The starting design is a minibinder of 71 residues, modelled against poly(A) polymerase from Enterobacteriaceae. It presents its second helix to a largely hydrophobic helical surface of the target, while the loop and strand that follow lie near a short target strand.

Target sequence: MERIIAQVLKNTDNRIRNEMRVNPAFLFAAMFWYPLLEMAQKIAQESGLAYYDAFALAMNDVLDEACRSLAIPKRLTTLTRDIWQLQLRMSRRQGKRAWKLMEHPKFRAAFDLLELRAQVENNTELQRLAQWWAEFQASAPPEQKGMLNELDDDPAPRRRRSRPRKRAPRREAPYDDRVYRAWQ

Starting design: MRKIELYFDNVSEETRKEIIKAVKKARDKSPINIFLNIVSAMSKMGEDDISVRPVEEKGKLHFFIRVLSSQ

Predicted structure:
């Protein structure tokens, strides 16, 4: 946890030195990301809620705790939540979802958080996802369609997907980018 | 308790006052908590393109605070 905070500060300083814009909502979203994941895992374990529901409750708990020691304006907490919710959606790129995500005002901040996560965790799956989004953003519409069509032709990634045997076990979490939802 | 020094570049007087107020009110004077209070105060004043760089030297904590785009 301490290492992510140090990396966030270092990355922020580098972007400012290179005259890139830095957004407070991104800083808060990055600074509290791993505490958020810890809280979401705890809530899911203790309550039995689906991960998405546990994540939503964890966002409230993390921000409520931060507000006890900080005077955080409501606009900042709202934007921080938006960035976090976009993180959950970034792996689901099929159909028109990728273009819809890019329309979100906070998409750039959410992409920046994904890149930071990939760097900090040294995680091959996150690195591939971040590279896919970087390429998608830089591509013209015909190339974007081609990238989306490749997702439809690759049956493994769209799922965590060993689901087929699923019916039996309760949750199969074969180690895709949704490891947080399938712990356990 | 360590001394905290704030340095402003291109920061409006109103925003400086809000930052100083937030730092004075903070109970936890740790570097990260002061950093977060500064960022929160700047966001409250509508600043979205900022730099807050902490520097610790000989038990003193310095924050270099800049607004980059508005001006």
């Amino acid at each position: 946890m301490e290492r992510i905070i140090a990396q966030v500060l270092k990355n922020t300083d580098n972007r400012i030195r290179n005259e890139m814009r830095v957004n407070p909502a991104f800083l808060f979203a990055a600074m509290f990301w791993y505490p958020l994941l810890e809280m979401a895992q705890k809530i899911a374990q203790e309550s039995g809620l689906a991960y998405y529901d546990a994540f939503a409750l964890a966002m409230n708990d993390v921000l409520d705790e931060a507000c006890r020691s900080l005077a955080i304006p409501k606009r900042l907490t709202t934007l921080t939540r938006d960035i976090w919710q976009l993180q959950l959606r970034m792996s689901r790129r099929q159909g028109k979802r990728a273009w819809k995500l890019m329309e979100h005002p906070k998409f750039r901040a959410a992409f920046d958080l994904l890149e930071l996560r990939a760097q900090v965790e040294n995680n091959t799956e996150l690195q591939r996802l971040a590279q896919w989004w970087a390429e998608f953003q830089a591509s013209a519409p015909p190339e974007q369609k081609g990238m989306l069509n490749e997702l439809d032709d690759d049956p493994a990634p769209r799922r965590r997907r060993s689901r087929p045997r699923k019916r039996a076990p309760r949750r199969e979490a074969p180690y895709d980018d949704r490891v947080y939802r399938a712990w356990q | 308790m360590r001394k905290i020094e704030l340095y402003f570049d291109n920061v409006s007087e109103e925003t400086r006052k809000e930052i100083i107020k937030a730092v004075k009110k903070a109970r936890d004077k740790s570097p990260i908590n002061i950093f977060l209070n500064i960022v929160s105060a700047m966001s409250k004043m509508g600043e979205d393109d900022i730099s807050v760089r902490p520097v610790e030297e000989k038990g003193k904590l310095h924050f270099f605070i800049r607004v980059l785009s508005s001006q």

Along that binder helix, Phe35 rests against the target's Leu9, and Leu36 sits among the target's Phe28, Met31, Phe32 and Leu70. Binder Val39 covers target Pro24, Leu27 and Phe28. Further on, the binder's Asp49 and Arg53 form salt bridges with the target's Arg21 and Asp13, respectively.

All structures and outcomes described here come from computation, and none from experiment. Each candidate carries one or two mutations in the binder and is compared with the reference, meaning the best design up to that point.

What does V52I do in the binder's second strand?

Result: The mutation is predicted to strengthen binding, and this candidate becomes the reference. Val52 has no persistent contact with the target, and the slightly longer Ile52 only grazes the target's Ile16. Meanwhile, binder Leu36 loses target Phe28, and binder Asn37 loosens against target Leu70. These contacts do not readily explain the gain.

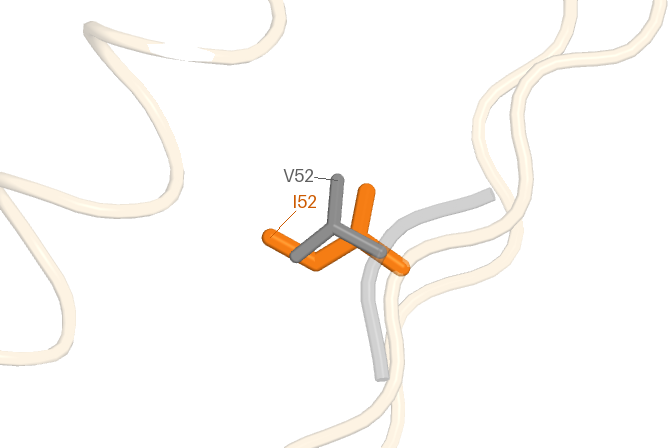
The V52I site, with no target residue near enough to draw; close-ups show the old side chain in gray, the new one in orange and target residues in blue. Each close-up shows one of several predicted models, with close polar atoms joined by dashes; the description keeps to bonds found in a majority of the models.

How does D48S fare in the loop after the binder's second helix?

Result: Predicted binding is greatly reduced. Asp48 forms a salt bridge with the target's Arg75, whereas the serine candidate cannot be placed reliably on the target. Serine is shorter and uncharged, so the loss of the ion pair is a likely cause.

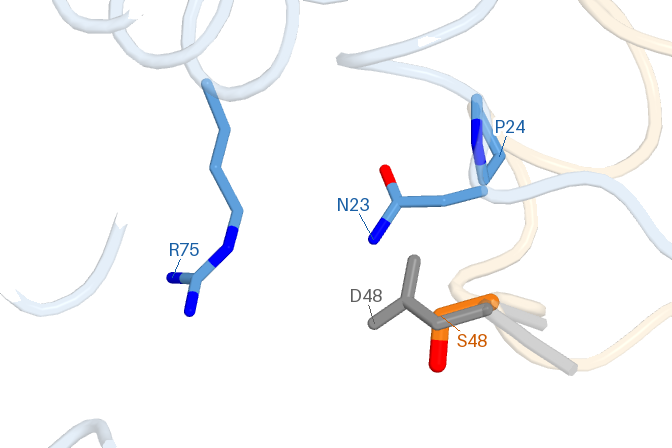
D48S beside target Asn23, Pro24 and Arg75.

What happens with L36I, which exchanges one isomer for another in the second helix?

Result: The candidate is a far poorer predicted binder. Leu36 nestles against the target's Met31 and Leu70, and with Ile36 the model finds no dependable arrangement of the complex. Isoleucine is similarly hydrophobic but branches closer to the backbone, which may alter its fit and suit the helix less well.

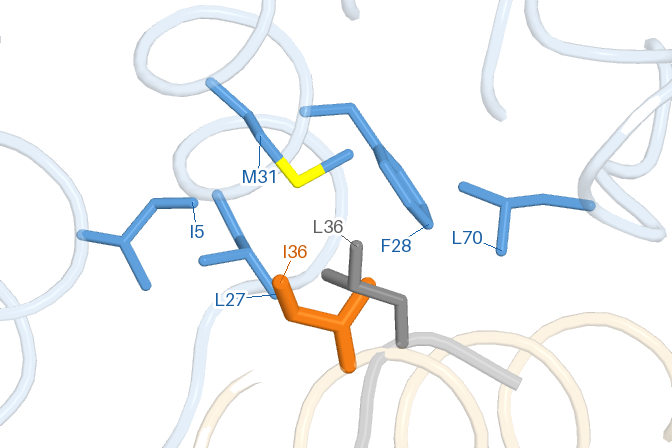
L36I among target Ile5, Leu27, Phe28, Met31 and Leu70.

Near the end of the same helix, what is the effect of K44Q?

Result: It is predicted to weaken binding. Lys44 lies against the target's Pro73, while the position of the glutamine candidate is uncertain. The long hydrocarbon stem of lysine may cover the proline ring better than glutamine can, though the lost charge could also matter.

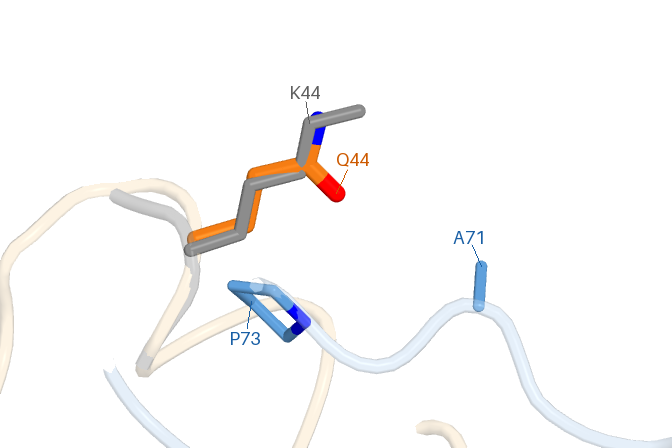
K44Q near target Ala71 and Pro73.

How does F35W, a larger aromatic ring on the second helix, compare with the reference?

Result: It underperforms in silico by a wide margin. In the reference, Phe35 leans on the target's Leu27, but the tryptophan candidate has no well-defined binding mode. The site may be unable to accommodate the bulk of an indole or its polar nitrogen.

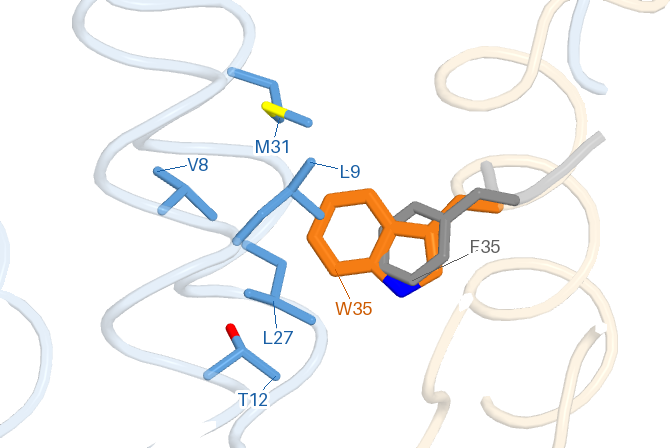
F35W with target Val8, Leu9, Thr12, Leu27 and Met31.

Back in the loop, what comes of D48Y?

Result: The mutation is predicted to be strongly deleterious. Tyrosine cannot reproduce the salt bridge from Asp48 to the target's Arg75, and no trustworthy complex emerges. A small and a large neutral residue give similar outcomes, which points to the missing negative charge.

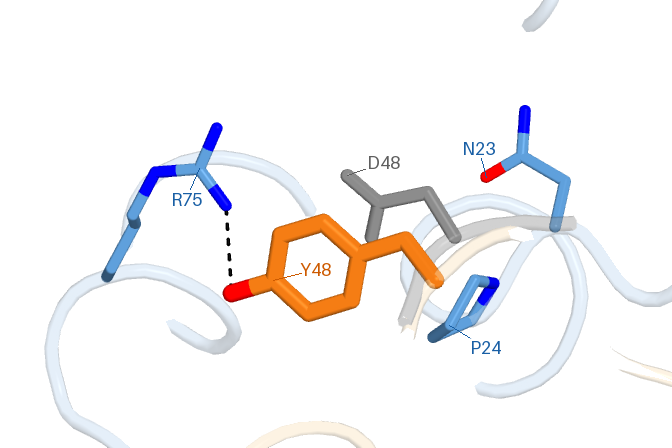
D48Y beside target Asn23, Pro24 and Arg75.

What if F35I and N37W are made together in the second helix?

Result: The pair is predicted to weaken binding. Beforehand, Phe35 contacts the target's Leu27, and Asn37 just brushes the target's Leu70 and Ala71. Afterwards the binder's placement is unresolved. Isoleucine may underfill the space left by the ring, or tryptophan may crowd the edge of the interface, but the two effects cannot be separated.

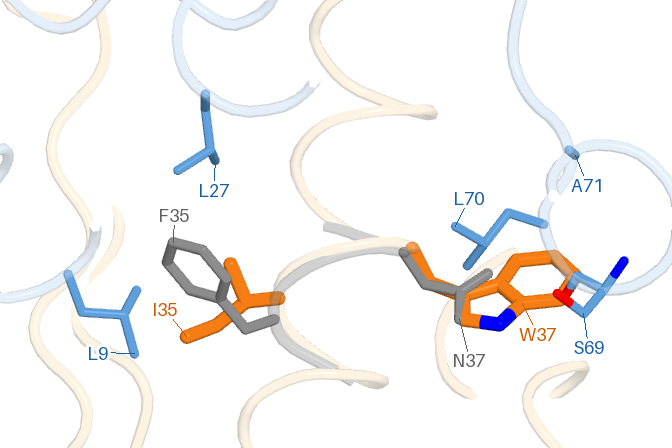
F35I and N37W laid onto the earlier design's pose, with target Leu9, Leu27, Ser69, Leu70 and Ala71.

How does the binder respond to N37H combined with L68I, in a loop near its C-terminus?

Result: This candidate is a poorer predicted binder. In the reference, Asn37 lightly touches the target's Leu70 and Ala71, and Leu68 rests along the target's Arg21. The double mutant yields no reliable complex in which to inspect their replacements. A bulkier residue at 37 or altered branching at 68 could be responsible, and neither is tested alone.

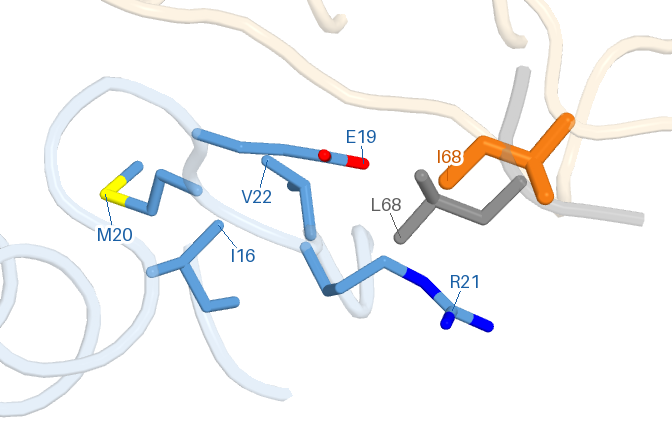
L68I near target Ile16, Glu19, Met20, Arg21 and Val22.

What follows from pairing N33S in the second helix with I50F in the second strand?

Result: Predicted binding is improved, and both mutations join V52I in the reference. Ser33 gives up the faint contact that Asn33 has with the target's Leu70. Phe50 keeps both the backbone hydrogen bonding and the side-chain contact that Ile50 has with the target's Val22, and its ring also reaches the target's Pro24. In addition, binder Pro54 now meets target Met20. Broader hydrophobic coverage along the strand is a plausible explanation, although neither mutation can be credited by itself.

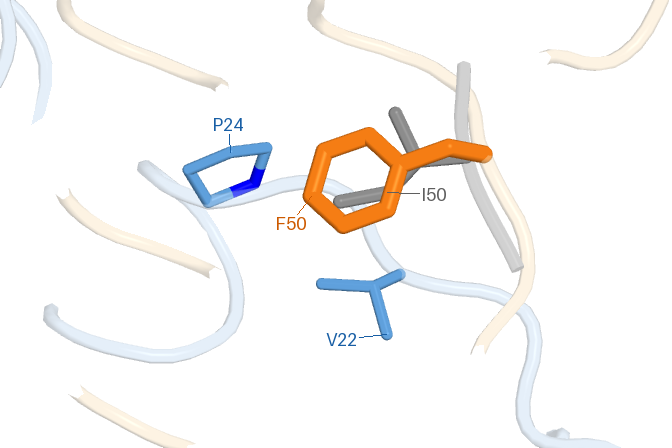
I50F with target Val22 and Pro24, the old binder laid onto the new pose.

What does a positive charge on the second helix, F35K, do to this reference?

Result: Predicted binding is sharply reduced. Phe35 by now sits against the target's Met20, Val22 and Leu27. Lys35 instead makes a salt bridge with the target's Asp13, and the binder shifts. Binder Asp48 loses its backbone hydrogen bond to target Asn23, and binder Ser51 parts from target Glu19. The new ion pair apparently cannot make up for leaving a hydrophobic patch and disturbing the neighbouring contacts.

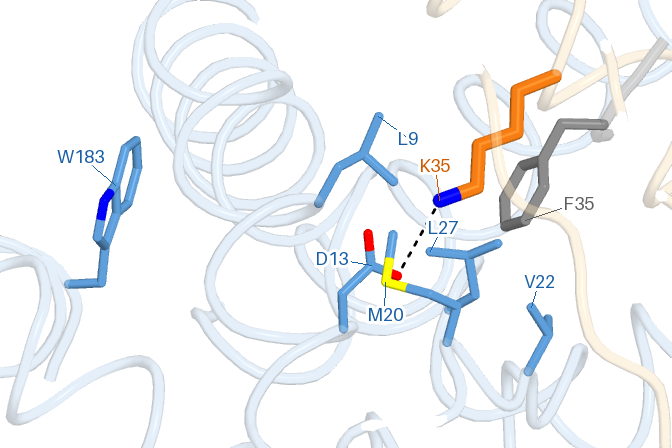
F35K with target Leu9, Asp13, Met20, Val22, Leu27 and Trp183.

One position along, how does L36T perform?

Result: It is predicted to weaken binding substantially. Leu36 contacts the target's Met31 and Leu70, and with threonine the model does not settle on a complex. Threonine is smaller and more polar than leucine, and it shares isoleucine's early branching. Both outcomes suggest that the site depends on leucine's particular shape and reach.

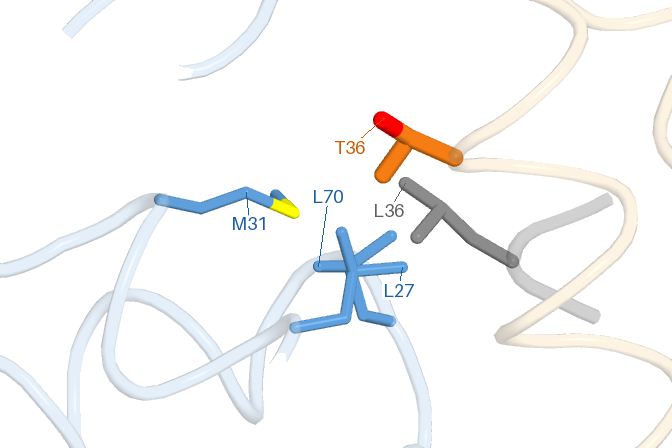
L36T facing target Leu27, Met31 and Leu70.

In the second strand, what is the outcome of S51D?

Result: The candidate is a much poorer predicted binder. Ser51 lies against the target's Glu19 and hydrogen-bonds to it, whereas the aspartate candidate has no secure placement. Repulsion between neighbouring carboxylates is a reasonable inference, and aspartate is also a poor strand former.

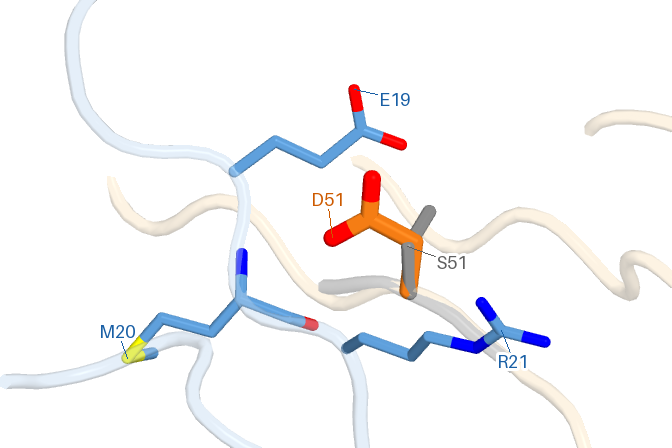
S51D laid onto the earlier design's pose, with target Glu19, Met20 and Arg21.

And what about S51V at the same position?

Result: It outperforms the reference in silico and takes its place. Val51 gives up serine's hydrogen bond but stays against the target's Glu19 and adds contact with the target's Arg21. Both target side chains have hydrocarbon stems on which a nonpolar group can rest, and valine favors strand geometry. These features probably outweigh the lost bond, without bringing the like charge that aspartate does.

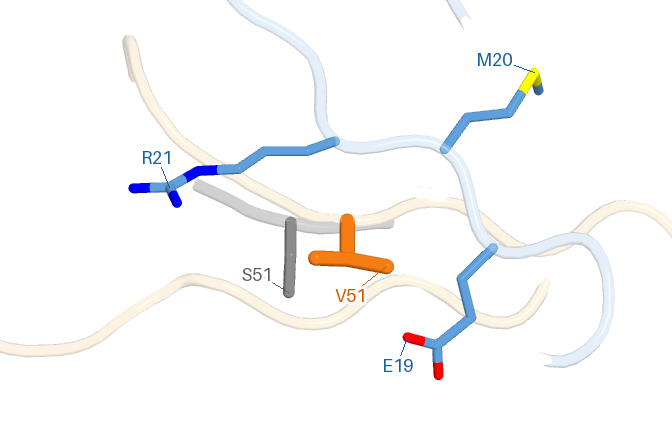
S51V with target Glu19, Met20 and Arg21.

With Ser33, Phe50 and Val51 now present, how does D48Y fare?

Result: It is again predicted to be strongly deleterious. Asp48 has a salt bridge to the target's Arg75 and a backbone hydrogen bond to the target's Asn23. Tyr48 trades these for nonpolar contact with the target's Pro24 and Arg75. Binder Val51 and Ile52 gain contacts with target Met20 and Val22, respectively, but binder Ser43 loses its backbone hydrogen bond to target Arg75 and its contact with target Leu76. The added packing seems a poor exchange for the polar network around the arginine.

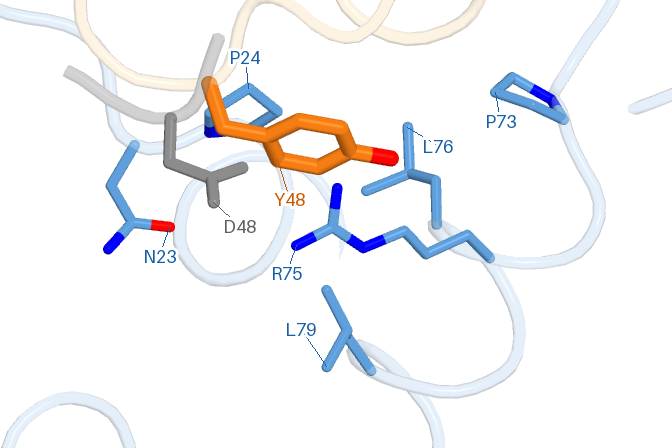
D48Y with target Asn23, Pro24, Pro73, Arg75, Leu76 and Leu79.

What does L36T do in the reference that carries Val51?

Result: Predicted binding again falls steeply. Leu36 still lies against the target's Met31 and Leu70, and the threonine candidate again lacks a dependable binding mode. The change in the strand does not appear to relieve the need for leucine on the helix.

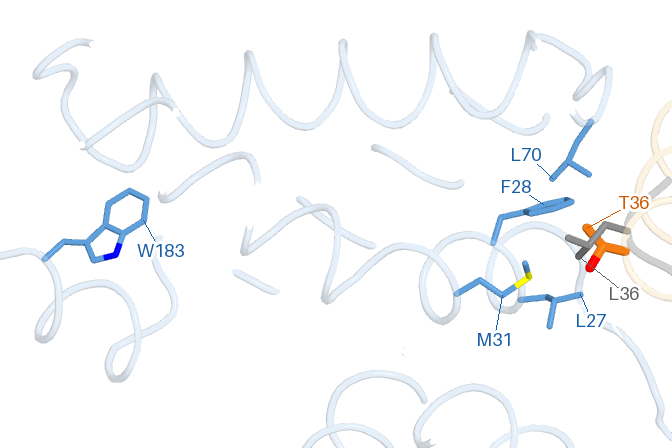
L36T with target Leu27, Phe28, Met31, Leu70 and Trp183.

The best design overall is the S51V candidate, which carries N33S, I50F, S51V and V52I. It is a far better predicted binder than the starting design, and its interface is modelled with confidence.

Final design: MRKIELYFDNVSEETRKEIIKAVKKARDKSPISIFLNIVSAMSKMGEDDFVIRPVEEKGKLHFFIRVLSSQ

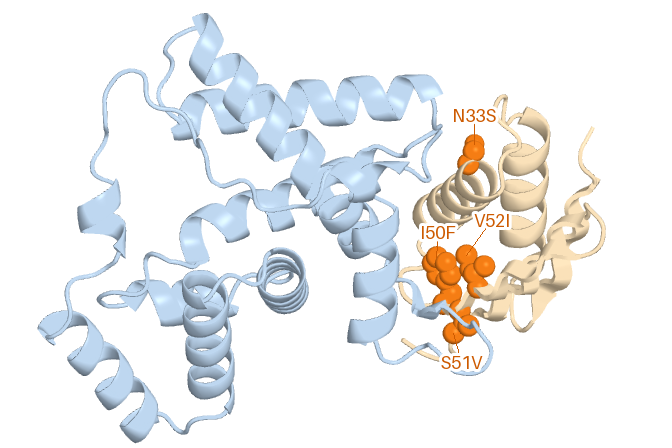
The whole final complex, with the target in pale blue, the binder in pale orange and the side chains that differ from the start as orange spheres.

For this target, the predictions favor a helix with closely fitted hydrophobic side chains. Binder position 35 prefers phenylalanine against target Met20, Val22 and Leu27, and position 36 prefers leucine against target Met31 and Leu70. Binder Val39, never varied, adds coverage of target Val22, Pro24 and Leu27, while lysine at 44 is favored over glutamine beside target Pro73.

They also favor a binder strand that pairs with the target's backbone, from Phe50 to target Val22 and from Ile52 to target Met20. Nonpolar residues suit this strand: valine at 51, isoleucine at 52 and phenylalanine at 50, the last tested only together with Ser33. Acidic Asp48 is favored opposite target Arg75, which binder Ser43 also hydrogen-bonds. The untested salt bridges from binder Asp49 to target Arg21 and from binder Arg66 to target Glu19 flank the strand pairing.

The predictions argue against removing the charge at binder position 48, placing an acid at 51 beside target Glu19, using isoleucine or threonine at 36, and using tryptophan or lysine at 35. Larger residues at 37, and isoleucine at 35 or 68, appear only in pairs that reduce predicted binding, so their individual effects remain uncertain.